Nanobody swaps against a Vagococcus transaldolase

The nanobody covers a mostly helical surface on a transaldolase family protein from Vagococcus. Tyrosine, phenylalanine and leucine side chains form a hydrophobic patch there, bordered by several acidic residues and a lysine. All structures and outcomes here come from computation, and none from measurement.

Target sequence: MASIKQSHPETSLLATAIYSAEQMYLAALAGCQYIAPYVNRMQVAGIDPYEEIHLARTFIDQKDLTAQIMGASFKNTRQIKKSYQAGAHVTTVAPDVLKQMSTQTIVEQAIAQFEKDSRSLS

Starting nanobody: QVQLQESGGGLVQAGGSLRLSCAASGSIDSIYITDWDRQAPGKQRELVATIFSSGSTVYADSVKGRFTISRDNAKNTVYLQMNSLKPEDTAVYYCNALFRESRRKYELYWGQGTQVTVSS

Predicted structure:
């Protein structure tokens, strides 16, 4: 289910909760500046989000529309990479995915420091 | 290869009707989106109507309620029924279709256009 939010005639339109290339095309025709396919939710629903993104990107480019595809609803960084490969212009990262990336980095740094400390004491 | 052939244009008085046809030479099942665009002299090309392979349709505000886009899969043809025509509908009308060549490989094809002239 797609939704379109507008606050002012001169401001950006954002289409969220996008699950298909048809919804992305409709949002682009409506003048939305950003169109947010929900990548992980599409996959869970049995939809190939990368096929949908590529189809929509092809239409946007060939019709000279100004909308940008902003990948959203990511479970992991692999989905982010695949979204860019399929033609997404930008992505947004939910706070829980951002925390996962930060926590993993901190753990790796702590392990590396612990190994250095062990070698110098031994 | 897909070829698109428009027909049905012509001269009609205001208030009249025309039906445009866009016949595809290839399988229409491979066409994901079919649009009708129009371009009046000295103006930018604009979208008139869209039909998706799903059957969903979209219309420009200027034609909503007067024009109807439809598809006949048996004839590989998309139609634009234009009712209550106005002089401002005068333009060259183009069909175009987004064709899927293979998985994640799409190409847009255009017809040559058909003239619609609405006299007052």
């Amino acid at each position: 289910m797609a939704s379109i939010k507008q606050s002012h005639p001169e401001t950006s339109l954002l289409a969220t909760a996008i699950y298909s290339a048809e919804q992305m095309y409709l949002a682009a025709l409506a003048g939305c500046q950003y169109i947010a396919p929900y990548v992980n939710r599409m996959q869970v629903a049995g939809i190939d989000p990368y096929e949908e993104i590529h189809l929509a990107r092809t239409f946007i480019d060939q019709k000279d529309l100004t909308a940008q595809i902003m990948g959203a609803s990511f479970k992991n960084t692999r989905q982010i990479k695949k979204s860019y490969q399929a033609g997404a212009h930008v992505t947004t990262v939910a706070p829980d995915v951002l925390k996962q990336m930060s926590t993993q980095t901190i753990v790796e740094q702590a392990i590396a420091q612990f190994e250095k400390d062990s070698r110098s004491l031994s | 290869q897909v070829q698109l052939q428009e027909s049905g244009g012509g001269l009609v008085q205001a208030g009249g009707s025309l039906r445009l046809s866009c016949a595809a030479s290839g399988s229409i099942d491979s066409i994901y989106i079919t649009d009708w665009d129009r371009q009046a002299p000295g103006k930018q090309r604009e979208l008139v109507a869209t039909i998706f392979s799903s059957g969903s349709t979209v219309y420009a505000d200027s034609v909503k309620g007067r024009f109807t886009i439809s598809r006949d899969n048996a004839k590989n043809t998309v139609y634009l029924q234009m009712n209550s025509l106005k002089p401002e509908d005068t333009a060259v009308y183009y069909c175009n279709a987004l064709f899927r060549e293979s998985r994640r490989k799409y190409e847009l094809y255009w017809g040559q256009g058909t003239q619609v002239t609405v006299s007052s």

Numbering runs sequentially along each chain, without an antibody scheme, and residues belong to the nanobody unless marked as the target's. At the start, CDR1 and CDR2 cover target Y25 and its surroundings, while CDR3 follows the helix from target E51 to K63.

The first design makes two CDR3 swaps, L98V and R104L, and its predicted affinity is higher. Valine still touches target L55 and F59. L104 gives up salt bridges to target D48 and E51 but keeps its backbone hydrogen bonds and lies against target Y50, E51 and H54. Nonpolar contact may suit this site, though the swaps are not separated. This becomes the working design.

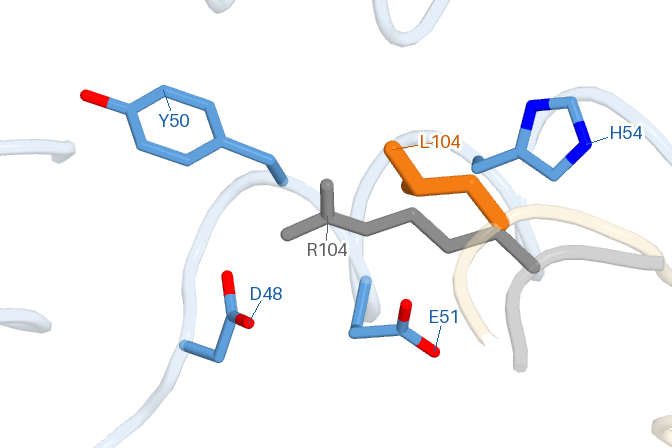
R104L beside target D48, Y50, E51 and H54, with the old side chain gray, the new one orange and target residues blue. These views use one predicted model apiece and draw its polar contacts as dashes; the text counts only contacts that most of the models share.

With I33F and Y106H, computed binding goes up. In CDR1, F33 puts a ring against target Y25 and F59, where isoleucine sat. In CDR3, H106 hydrogen bonds to target H54, whereas tyrosine bonded to target E51. Either change could be responsible, and both are kept.

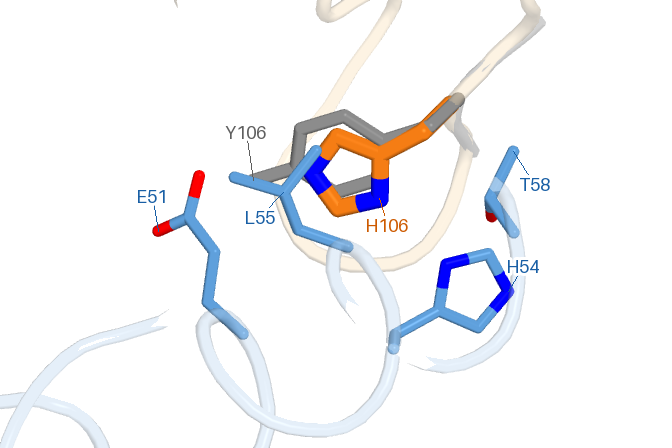
Y106H among target E51, H54, L55 and T58.

Y59D, in CDR2, leaves predicted affinity about the same. Neither side chain makes lasting contact with the target, and the working design keeps tyrosine.

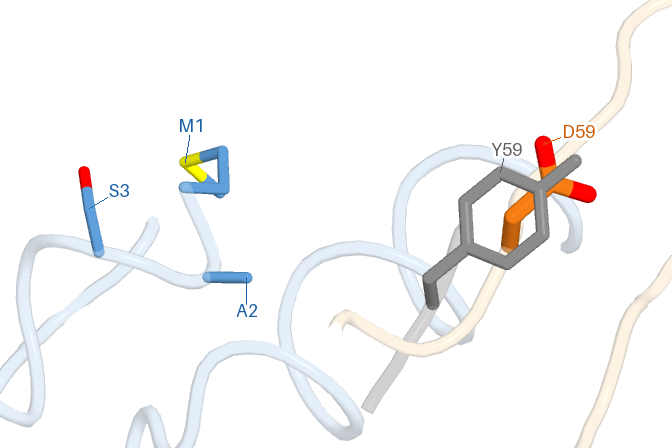
Y59D with target M1, A2 and S3.

The design with F33V and L104F comes out level in the prediction. Valine still meets target Y25 and F59, while F104 covers target Y50 and H54 and adds target E51. Both sites seem to tolerate another hydrophobic residue, unless opposite effects cancel. Neither swap is kept.

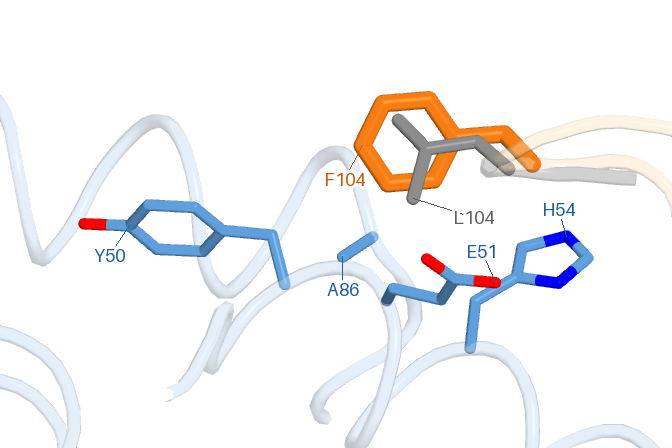
L104F near target Y50, E51, H54 and A86.

For V98A with S102T, the predicted effect is negative. Position 98 trades target L55 for target F59, and H106 loses target T58. Position 102 has no stable contact either way, so alanine's small size is the likelier cause. Both swaps are dropped.

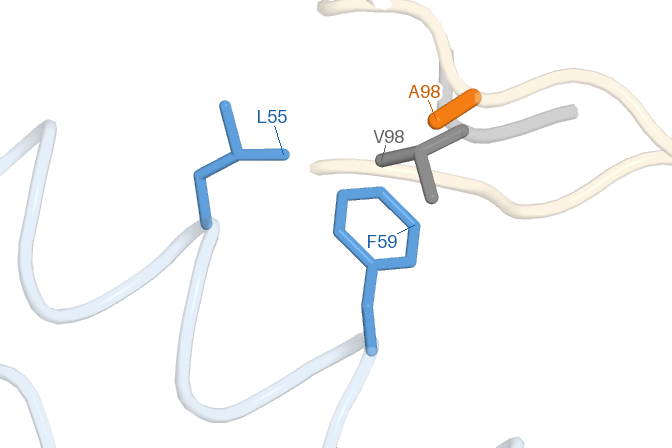
V98A beside target L55 and F59.

Pairing V98L with E107K puts the design ahead in the prediction. The restored leucine spans target L55, T58 and F59, where valine reached only the first. Position 107 just grazes target T58 and Q62 before and after, although lysine might suit this acidic region. Fuller packing is a plausible reason, and both swaps join the working design.

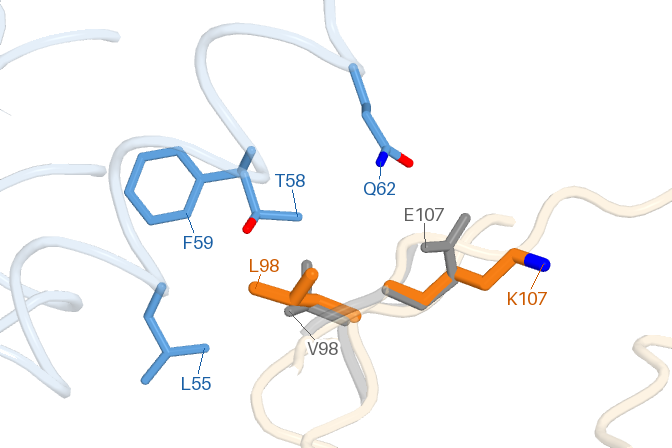
V98L and E107K with target L55, T58, F59 and Q62.

Y32F and F33L together leave computed binding about where it was. F32 rests on target L55 as tyrosine did, while L33 keeps target Y25 but loses target F59. The working design stays as it is.

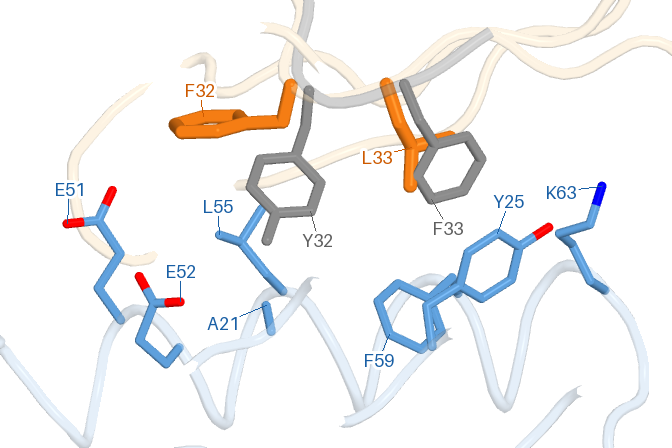
Y32F and F33L with target residues including Y25, L55 and F59.

With L98A and L108V, predicted affinity is lower. Alanine only brushes target L55, giving up leucine's broad contact with the helix. Farther along CDR3, V108 still touches target Q62 but loses its backbone hydrogen bond there and its contact with target K63. Lost packing may explain the drop, and both leucines stay.

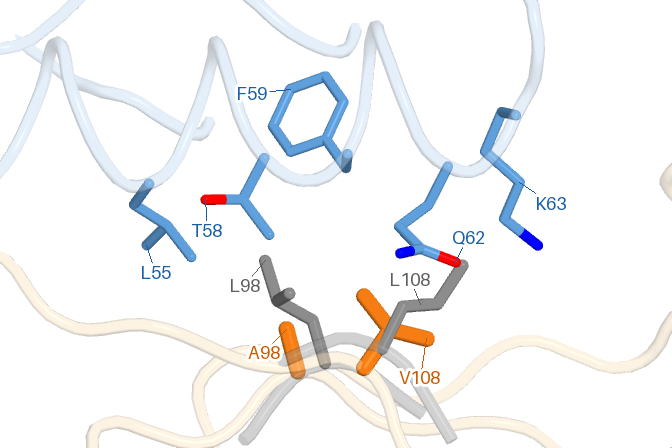
L98A and L108V along target L55, T58, F59, Q62 and K63.

The combination of L104Y and L108V comes out behind in the prediction. Y104 gains a hydrogen bond to target D48 but no longer packs against target H54, which may be a poor exchange. V108 holds on to target Q62 and K63 and adds target F59. Neither swap is carried forward.

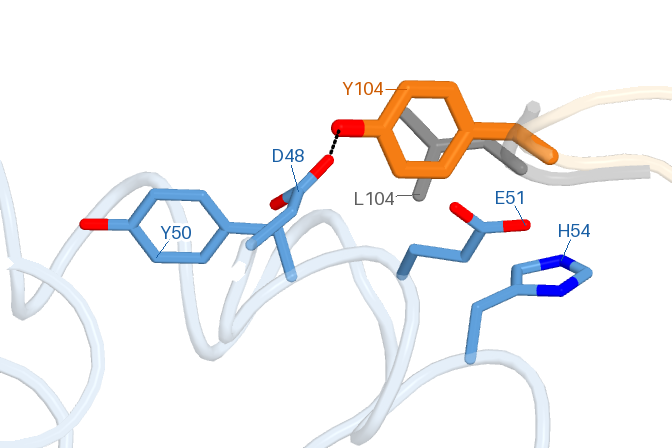
L104Y beside target D48, Y50, E51 and H54.

L108V alone has a neutral predicted effect and is not adopted. Valine reproduces leucine's contacts with target Q62 and K63. This points to L98A and L104Y as the main liabilities in the two preceding designs.

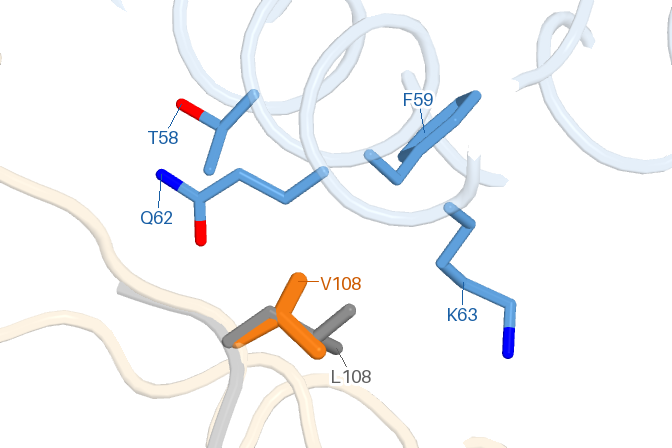
L108V near target T58, F59, Q62 and K63.

With D35N, in CDR1, computed binding goes down sharply. Aspartate hydrogen bonds to target Y25 and forms a salt bridge with target K63. Asparagine does neither and hardly reaches the target. Because the two side chains are nearly the same size, the charged carboxylate is probably what matters. D35 stays.

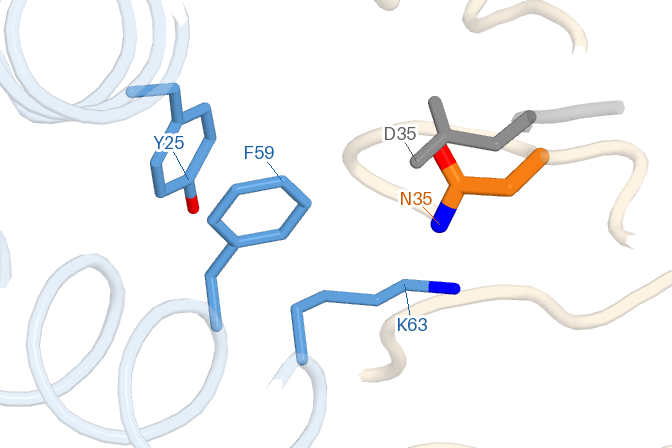
D35N with target Y25, F59 and K63.

L104H makes predicted affinity much lower. The backbone hydrogen bonds to target E51 and H54 survive, but the side chain now lies against target E51 instead of target Y50 and H54. This single swap suggests that nonpolar contact with those two residues is worth a good deal. The working design keeps leucine.

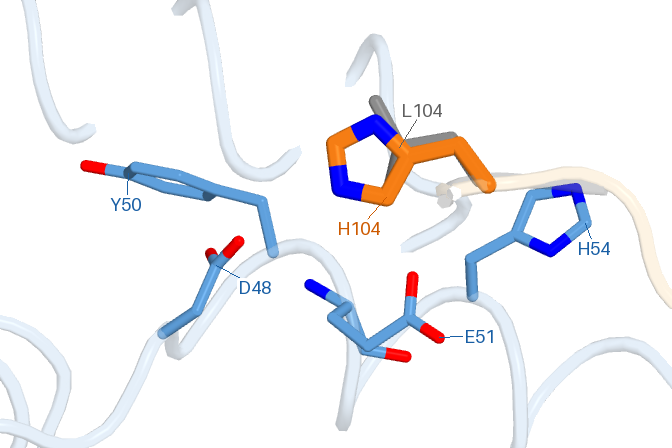
L104H among target D48, Y50, E51 and H54.

The CDR2 swap F52I has a negative predicted effect. Isoleucine touches target E22, Y25 and L26 just as phenylalanine does, so its partners alone do not explain the result. The flat ring may cover them more fully, and it is retained.

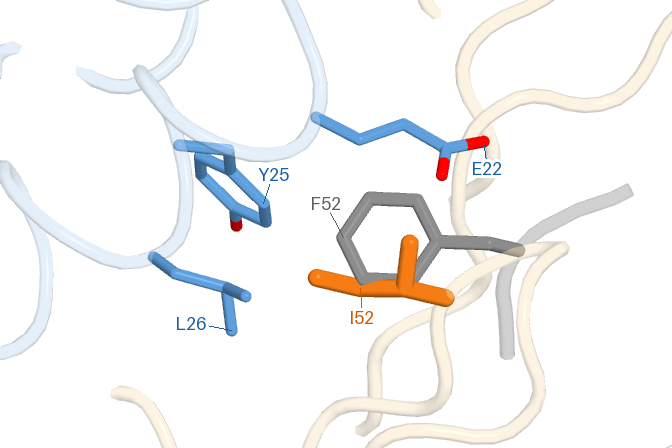
F52I beside target E22, Y25 and L26.

The design carrying R100E and L108I falls far behind in the prediction. In CDR3, the salt bridge from R100 to target E51 gives way to two negative charges close together. I108 preserves leucine's contacts and adds target F59, so repulsion is the more likely cause. Both swaps are discarded.

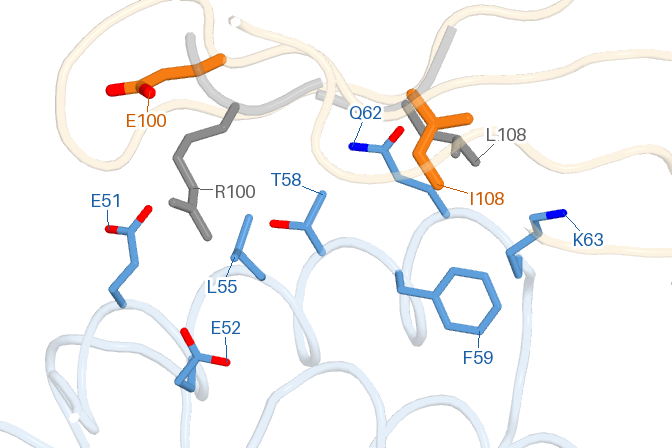
R100E and L108I with target residues including E51, F59, Q62 and K63.

With T50Y and L104Q, computed binding goes down steeply. In CDR2, threonine sat against target Y25; the bulkier tyrosine reaches target L29, F59 and K63, and D35 loses its hydrogen bond to target Y25. Meanwhile, polar Q104 loses contact with target Y50. Either disruption could be costly, and neither swap is kept.

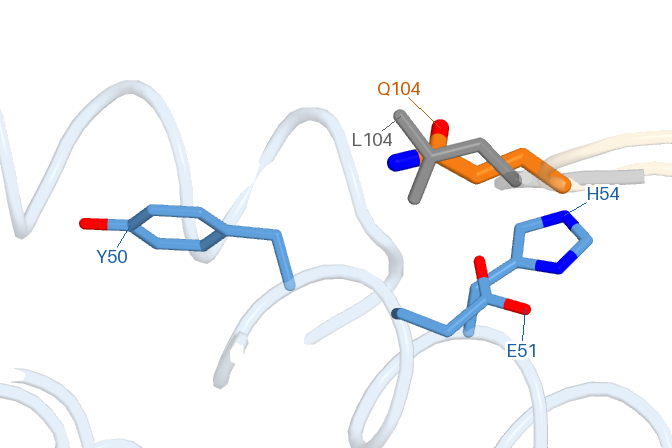
L104Q near target Y50, E51 and H54.

S54R with K107R gives lower predicted affinity. In CDR2, serine's hydrogen bond to target E22 disappears, and arginine finds no lasting partner despite its complementary charge. Position 107 remains at the fringe, though L104 and H106 lose hydrogen bonds to target E51. These lost bonds may account for the drop, and the pair is set aside.

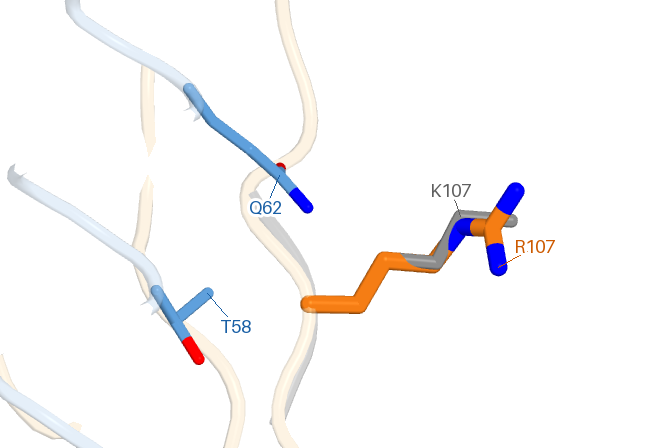
K107R beside target T58 and Q62.

Y32F on its own comes out ahead in the prediction and is kept. Tyrosine touched only target L55, whereas phenylalanine also reaches target A21, E22 and F59. Removing the hydroxyl probably lets the ring settle into the hydrophobic patch. The same swap brought no gain alongside F33L, which suggests that leucine at 33 masks or prevents the benefit.

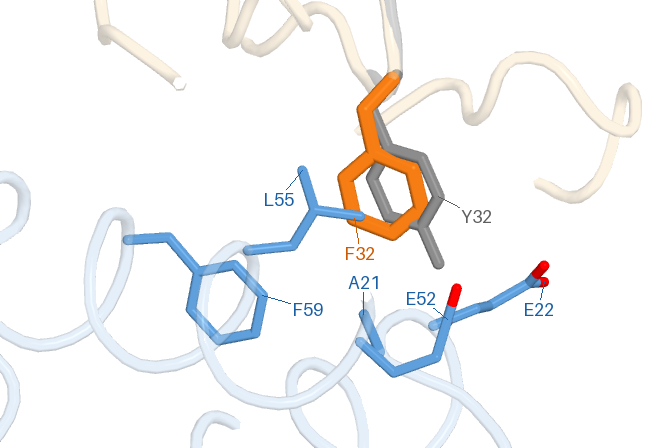
Y32F among target A21, E22, E52, L55 and F59.

This last design is the best overall. It carries Y32F, I33F, R104L, Y106H and E107K, its predicted affinity is much higher than that of the starting nanobody, and its interface is modelled with confidence.

Final nanobody: QVQLQESGGGLVQAGGSLRLSCAASGSIDSIFFTDWDRQAPGKQRELVATIFSSGSTVYADSVKGRFTISRDNAKNTVYLQMNSLKPEDTAVYYCNALFRESRLKHKLYWGQGTQVTVSS

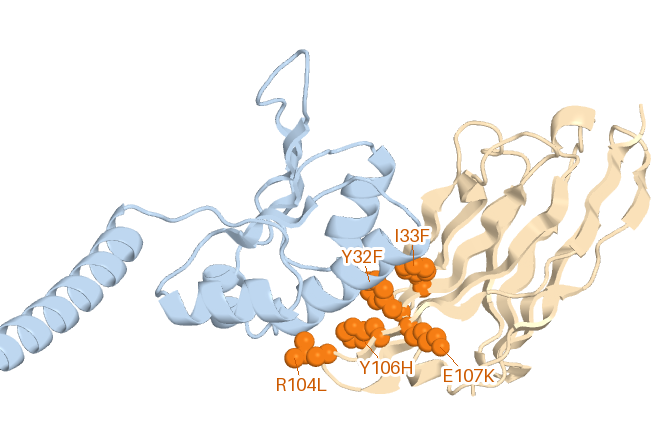
The final complex, with the target pale blue, the nanobody pale orange and side chains that differ from the start as orange spheres.

The predictions favor a binder that covers target Y25, L55 and F59 with sizeable hydrophobic side chains: phenylalanine at 32, 33 and 52, and leucine at 98. They also favor leucine, or perhaps phenylalanine, at 104 against target Y50 and H54. Position 108 accepts leucine or valine. Around this core, the preferred polar contacts run from D35 to target Y25 and K63, from S54 to target E22, and from H106 to target E51 and H54, with arginine at 100 near the acidic edge.

The clearest things to avoid, each shown by a single swap, are neutralizing D35, placing histidine at 104 and replacing the ring at 52 with isoleucine. With less certainty, paired swaps argue against alanine at 98, tyrosine or glutamine at 104, a negative charge at 100, and bulky residues at 50 or 54.